The target is thiamine biosynthesis protein ThiS from Anaerolinea: MEKPTITIRLRDQKYTIQGASTVREALEILQIPPELFLVVRNGELLDGETPLNDGDFLQLVGAISGGSAK

The starting nanobody, numbered sequentially along its chain, is: EVQLVESGGGLVQPGRSLTLSCAASGFTVSDYIMGWYRQAPGKQRELVAAIGKTATTYADSVKGRFTISRDNAKNSIYLQMNSLRPEDTALYYCARIDILENSGPKLYWGQGTQVTVSS

Backbone model:
Amino acid sequence: MEKPTITIRLRDQKYTIQGASTVREALEILQIPPELFLVVRNGELLDGETPLNDGDFLQLVGAISGGSAK
Amino acid sequence: EVQLVESGGGLVQPGRSLTLSCAASGFTVSDYIMGWYRQAPGKQRELVAAIGKTATTYADSVKGRFTISRDNAKNSIYLQMNSLRPEDTALYYCARIDILENSGPKLYWGQGTQVTVSS
């Protein structure tokens, strides 16, 4: 039984991983702290329990923003 | 023009509650990922909560205490803050978070509303 293959983009880097069933599991495999990033698929925000499918492409958005008074 | 106007901040005692509001104009809030950020003195602005079409997410420090919501009829988002603590003291910003295909994300901010939690 093959495990799903997921692509994750963080800035200029892409990671290909197998064996993650949910967003939370994908971040754990990459050792990415989930509190530091929003996870987005096709412009849609995902939570950690969202199931993943083979071929999913996820983008990570940093949770810490540069300091601006605006 | 994109505008975000936060309101509802104030001075409250620890353990009390506040509800922040963010009125948006120039776009429809349900079409975008929206969030609340906060900035305490001397710190960088950090994510508190975000809401998309179907999902919400929260910073670990506020889970179980804060709730983000959206009212599409009023084109607004809200942050219900319960069990407030002194460390929640900050300027709170409403944000629209744009995911750009070929560059980093772009954020649009309001002016912020001050929340102060103190005895």

All structures and binding effects here are computed, and only experiments could confirm them.

## Mutant 1: L100P

Problem: Can L100P, in CDR3, out-bind the starting design, our first template?

Solution: No, the prediction is a tie, so the template stays. Leu100 only grazes target Gln59, whereas the backbones of Pro100 and binder Ser103 hydrogen-bond to target Arg9. Binder Ile99 gains target Gln59, but binder Ala55 loses target Leu46, perhaps offsetting the gains.

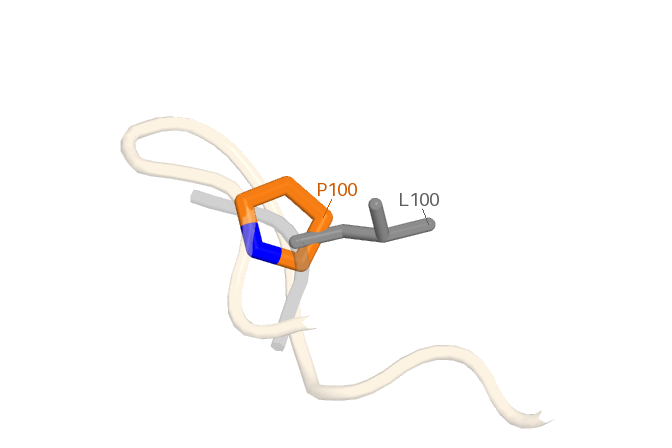
L100P, with the old side chain gray and the new one orange; target residues, blue in close-ups, are too distant to appear here. Here and below, any dashes link polar atoms that lie close in one sampled model; the discussion ignores those that don't recur across predictions.

## Mutant 2: I33F

Problem: Which way does I33F, in CDR1, shift affinity?

Solution: Downward; predicted affinity drops. Ile33 rests against target Val40 and Leu45, while the mutant cannot be placed reliably. Phenylalanine is also hydrophobic, so its bulk or shape may be the difficulty.

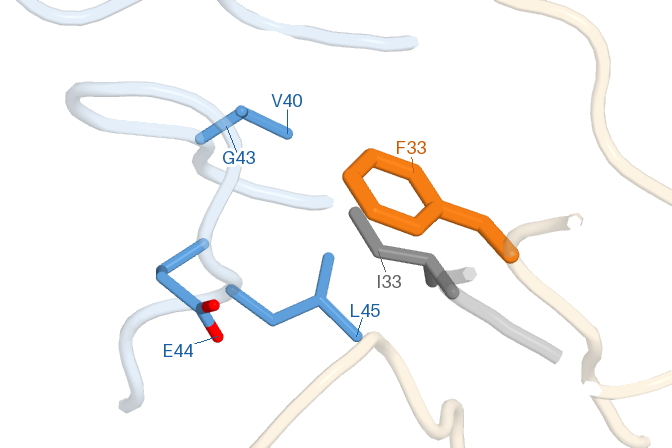
I33F beside target Val40, Gly43, Glu44 and Leu45.

## Mutant 3: K53R

Problem: Does K53R, in CDR2, enhance binding?

Solution: No, modelled binding is about the same. Lys53 hardly reaches target Glu44, while Arg53 lies against it and forms a salt bridge. The charges match, but the cost of shedding water may cancel the benefit.

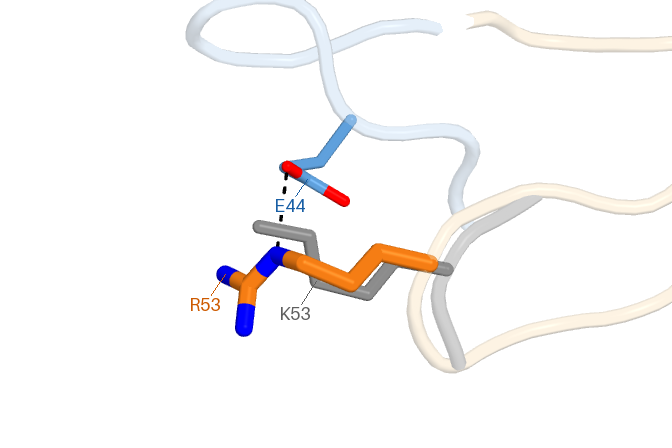
K53R beside target Glu44.

## Mutant 4: E101D

Problem: Can E101D, in CDR3, out-bind the template?

Solution: No, they are predicted to tie. Either residue hydrogen-bonds to target Arg9 through its backbone, which may be why shortening the side chain matters little. Binder Ile99 gains contact with target Gln59, to no evident advantage.

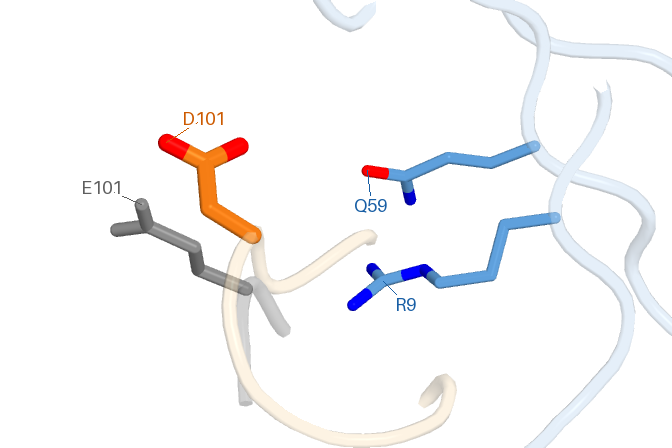
E101D with target Arg9 and Gln59.

## Mutant 5: A50R

Problem: In which direction does A50R, in CDR2, move affinity?

Solution: Sharply downward, by prediction. Ala50 sets its methyl group against target Leu38, and with arginine no dependable arrangement emerges. A long, charged side chain probably cannot fit this hydrophobic spot.

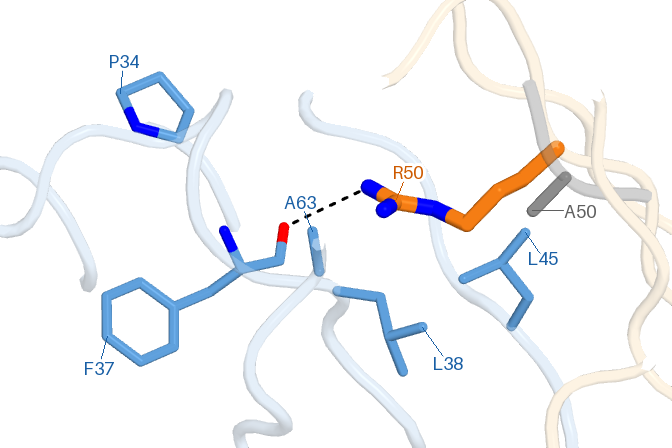
A50R among target Pro34, Phe37, Leu38, Leu45 and Ala63.

## Mutant 6: T57K

Problem: Does T57K, in CDR2, strengthen binding?

Solution: Yes, predicted binding improves, and this mutant becomes the template. Thr57 leans on target Leu45; Lys57 instead lies along target Leu38 and hydrogen-bonds to the backbone of target Pro34 and Phe37. Lysine plausibly suits this site because its hydrocarbon stem covers leucine while its amine reaches carbonyl oxygens. Binder Ala55 also gains target Leu45, and binder Ile99 gains target Gln59.

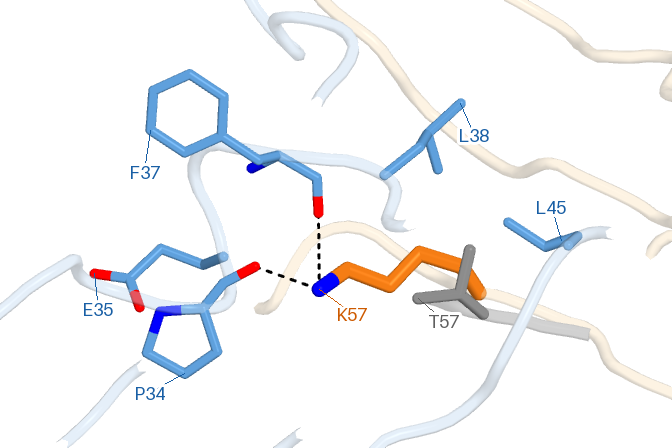
T57K with target Pro34, Glu35, Phe37, Leu38 and Leu45.

## Mutant 7: K53R and I99V

Problem: Can K53R in CDR2, together with I99V in CDR3, out-bind the template?

Solution: Yes, it is predicted to, and both substitutions join T57K in the template. Lys53 has no steady partner, whereas Arg53 forms a salt bridge with target Glu44. The smaller Val99 keeps isoleucine's contacts with target Val40 and Gln59. K53R alone tied on the earlier template and I99V is untested alone, so neither can claim the credit.

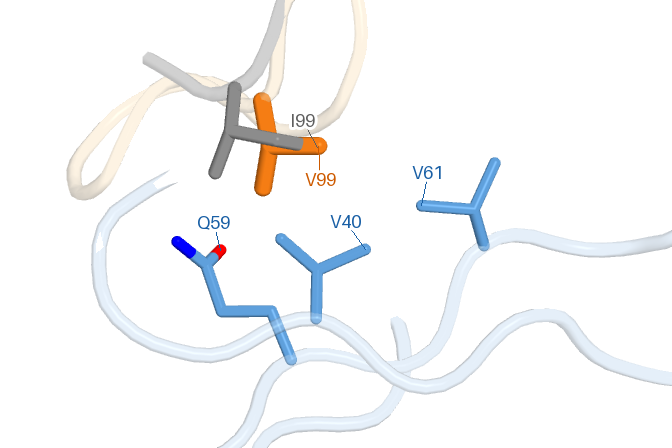
I99V with target Val40, Gln59 and Val61.

## Mutant 8: S103G

Problem: Which way does S103G, in CDR3, shift affinity?

Solution: Neither way; computed affinity is about level, and serine stays. Ser103 skims target Arg9, and Gly103 makes a backbone hydrogen bond to it. Binder Tyr37 loses target Ser65, possibly an even trade.

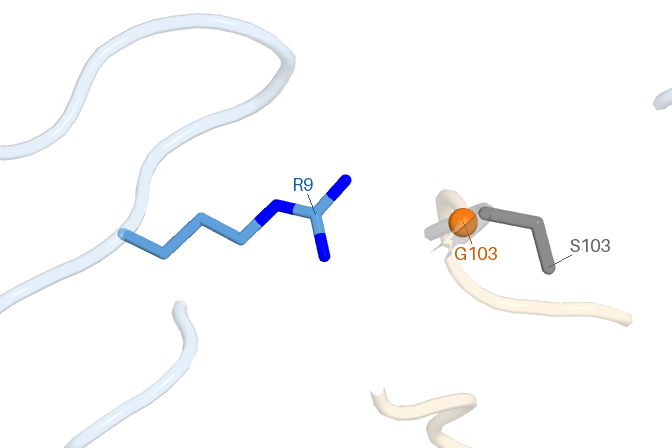
S103G beside target Arg9.

## Mutant 9: N102Q and P105L

Problem: Do N102Q and P105L, both in CDR3, enhance binding?

Solution: No, they reduce predicted binding. Gln102 hydrogen-bonds to target Arg9, which Asn102 scarcely meets, and Leu105 keeps proline's contact with target Val61. Although binder Leu100 gains a backbone bond to target Gln59, binder Ala50 loses target Leu38, and binder Tyr37 and Trp109 lose target Ser65. The lost packing may outweigh the new bonds, but neither substitution can be singled out.

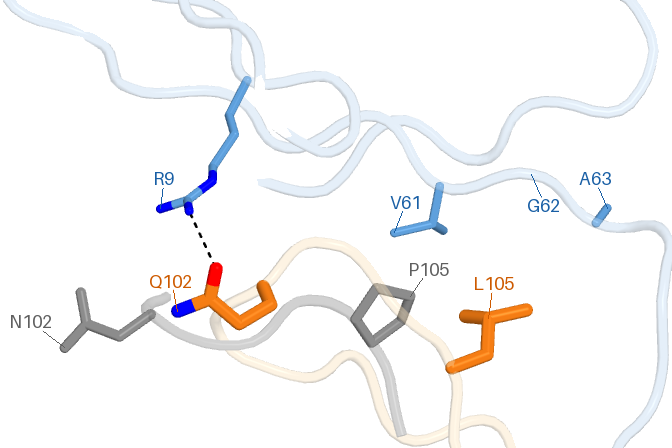
N102Q and P105L with target Arg9, Val61, Gly62 and Ala63.

## Mutant 10: A50F and G104R

Problem: Can A50F in CDR2, paired with G104R in CDR3, out-bind the template?

Solution: No, it falls short in the prediction. Phe50 still touches target Leu38, and Arg104 replaces glycine's faint contact with target Arg9 by a salt bridge to target Asp12. Binder Tyr37 shifts partners and binder Ile97 gains target Val61, but framework Arg45 and Leu47 lose their backbone hydrogen bonds to target Ser65 and Ala63. That disrupted pairing may be the cost, whichever substitution causes it.

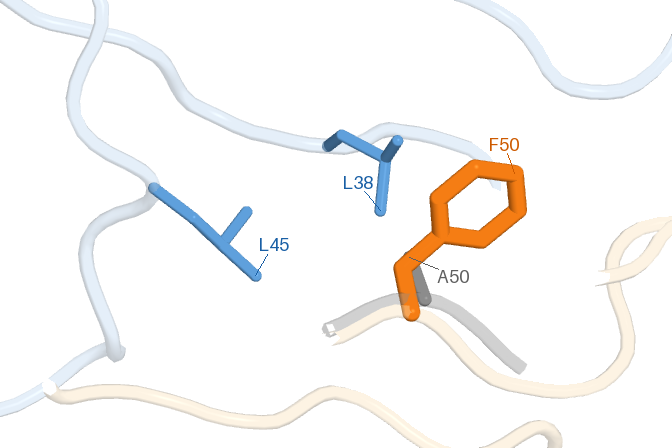
A50F beside target Leu38 and Leu45.

## Mutant 11: A50L

Problem: In which direction does A50L move affinity?

Solution: Downward; affinity is expected to fall. Leu50 reaches target Leu45 as well as alanine's partner Leu38, and binder Val99 gains target Val61. However, framework Leu47 loses target Leu38, and binder Tyr37 loses target Ser65. The larger side chain seems to make its contacts at a neighbour's expense.

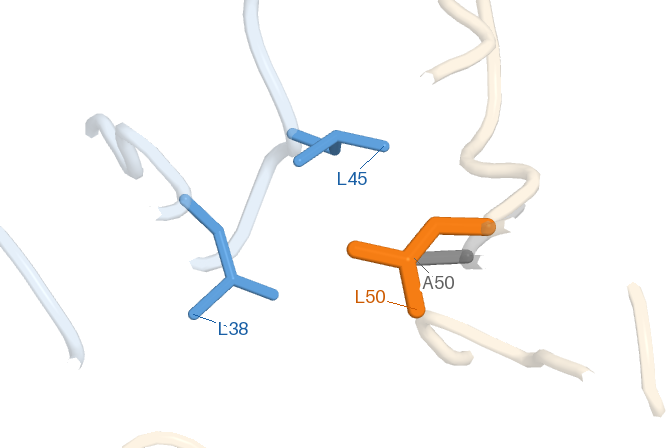
A50L beside target Leu38 and Leu45.

## Mutant 12: I33H

Problem: Does I33H, in CDR1, improve binding?

Solution: No, predicted binding is far weaker. Ile33 covers target Val40 and Leu45, and the histidine mutant yields no trustworthy structure to compare. Taken with I33F, this suggests that rings fit poorly here, polar ones especially.

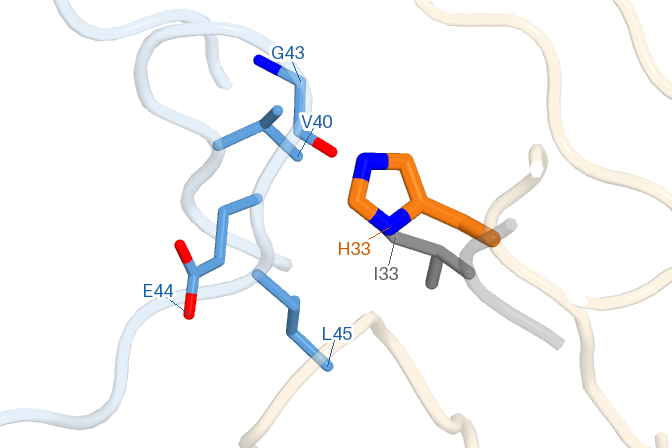
I33H with target Val40, Gly43, Glu44 and Leu45.

## Mutant 13: G104Q

Problem: Can G104Q, in CDR3, out-bind the template?

Solution: No, it ties in the model, and glycine stays. Gly104 brushes target Arg9, and Gln104 merely brushes target Arg9 and Arg11, so the side chain appears to add little. Binder Ser103 gains a backbone bond to target Arg9, while binder Tyr37 loses target Ser65.

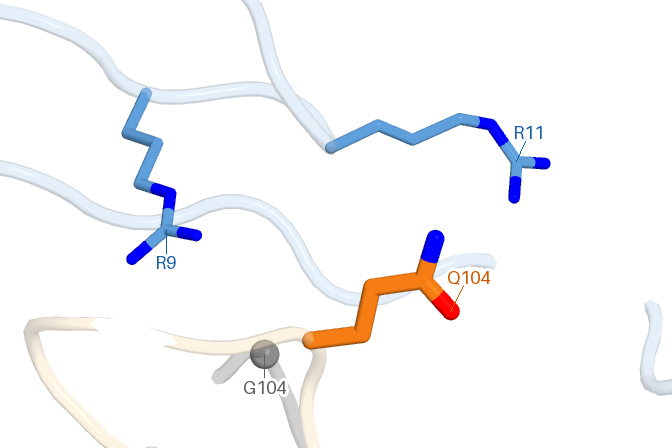
G104Q with target Arg9 and Arg11.

## Mutant 14: L100P

Problem: Which way does L100P shift affinity on the present template?

Solution: Upward; predicted affinity rises, and Pro100 enters the template. Leu100 only grazes target Arg9 and Gln59, whereas the Pro100 backbone hydrogen-bonds to that glutamine. Binder Val99 gains target Val61 and binder Ser103 bonds to target Arg9, although binder Tyr37 loses target Ser65. Proline restricts the backbone and may hold CDR3 in a useful shape. Since it tied on the starting design, its benefit apparently depends on substitutions adopted in between.

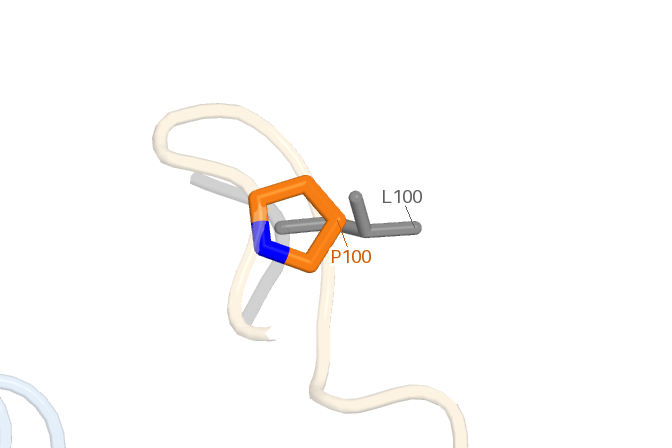
L100P, with no target residue near enough to be drawn.

## Mutant 15: G52F

Problem: Does G52F, in CDR2, enhance binding?

Solution: No, it greatly reduces computed binding. Gly52 lightly touches target Leu45, while Phe52 presses on target Glu44. Binder Ala55 loses target Leu46 and binder Trp109 loses target Ser68, suggesting that the ring pushes the surfaces out of alignment.

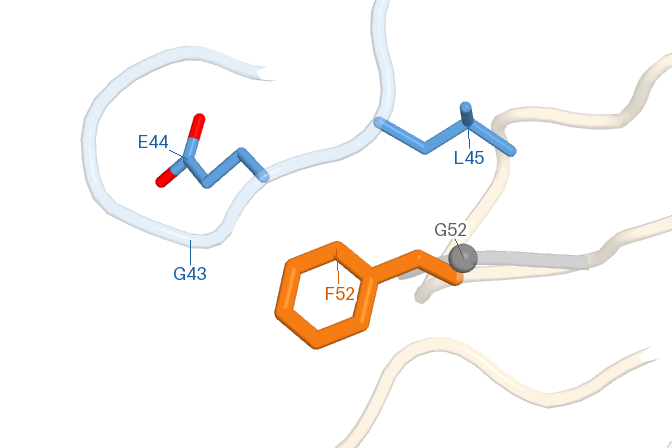
G52F beside target Gly43, Glu44 and Leu45.

## Mutant 16: A50I and P100Q

Problem: Can A50I combined with P100Q out-bind the template?

Solution: No, it is predicted to fall far short. Ile50 adds target Leu45 to alanine's contact with target Leu38, Gln100 keeps the backbone bond to target Gln59, and binder Trp109 loses target Ser68. These contacts do not explain so large a drop. Crowding at binder position 50 and a looser CDR3 are both possible.

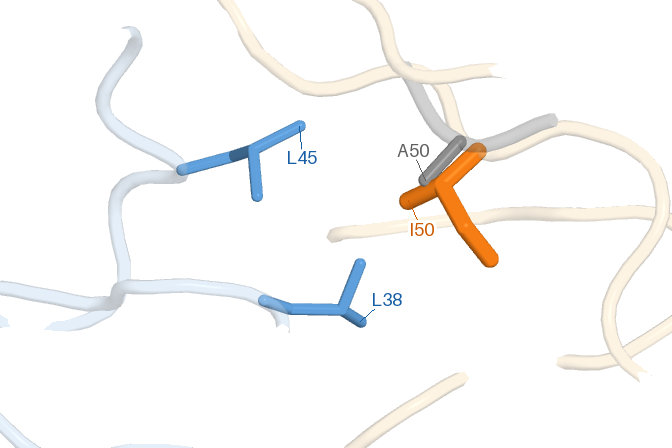
A50I beside target Leu38 and Leu45.

## Mutant 17: G52V

Problem: In which direction does G52V move affinity?

Solution: Steeply downward, by prediction. Val52 sits against target Glu44 and Leu45, where glycine only skims the leucine. Binder Ile33 loses target Leu45, and binder Ala55 loses target Leu45 and Leu46. New hydrogen bonds from binder Tyr37 to target Gly62 and binder Val99 to target Gln59 evidently do not compensate. As with phenylalanine, adding a side chain appears to spoil nearby packing.

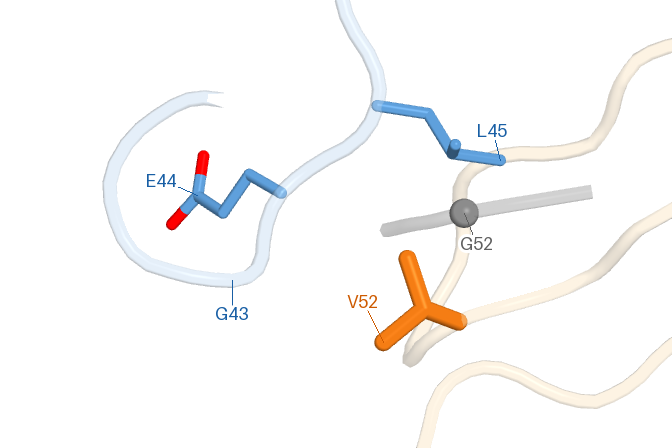
G52V beside target Gly43, Glu44 and Leu45.

## What ThiS wants from a binder

The best design is mutant 14, which carries K53R, T57K, I99V and L100P: EVQLVESGGGLVQPGRSLTLSCAASGFTVSDYIMGWYRQAPGKQRELVAAIGRTATKYADSVKGRFTISRDNAKNSIYLQMNSLRPEDTALYYCARIDVPENSGPKLYWGQGTQVTVSS

It is predicted to bind far better than the start, with moderate confidence in the modelled interface.

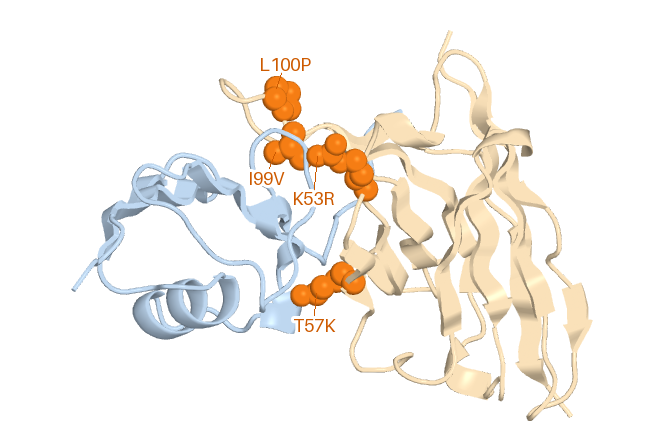
The final complex, with the target pale blue, the binder pale orange and side chains that differ from the start as orange spheres.

The predictions favor compact, nonpolar side chains over the target's Leu38, Val40, Leu45 and Leu46. Binder Ile33, Leu47, Ala50 and Ala55 cover this patch, and Gly52 seems to leave them room. At its edge, lysine is favored at binder position 57, where it reaches the target backbone. Binder Arg53 pairs with target Glu44, though it shows no benefit alone.

In CDR3, the favored combination is a small hydrophobic Val99 against target Val40, Gln59 and Val61, followed by a rigid Pro100, with Pro105 also meeting target Val61. Binder positions 101, 103 and 104 tolerate the single substitutions tried. The framework contributes too, as Arg45 and Leu47 pair with the backbone of target Ser65 and Ala63, and binder Trp109 rests on target Ser65 and Ser68.

The predictions disfavor rings at binder position 33, larger replacements for Ala50 or Gly52, and new contacts that come at the expense of the framework's backbone pairing.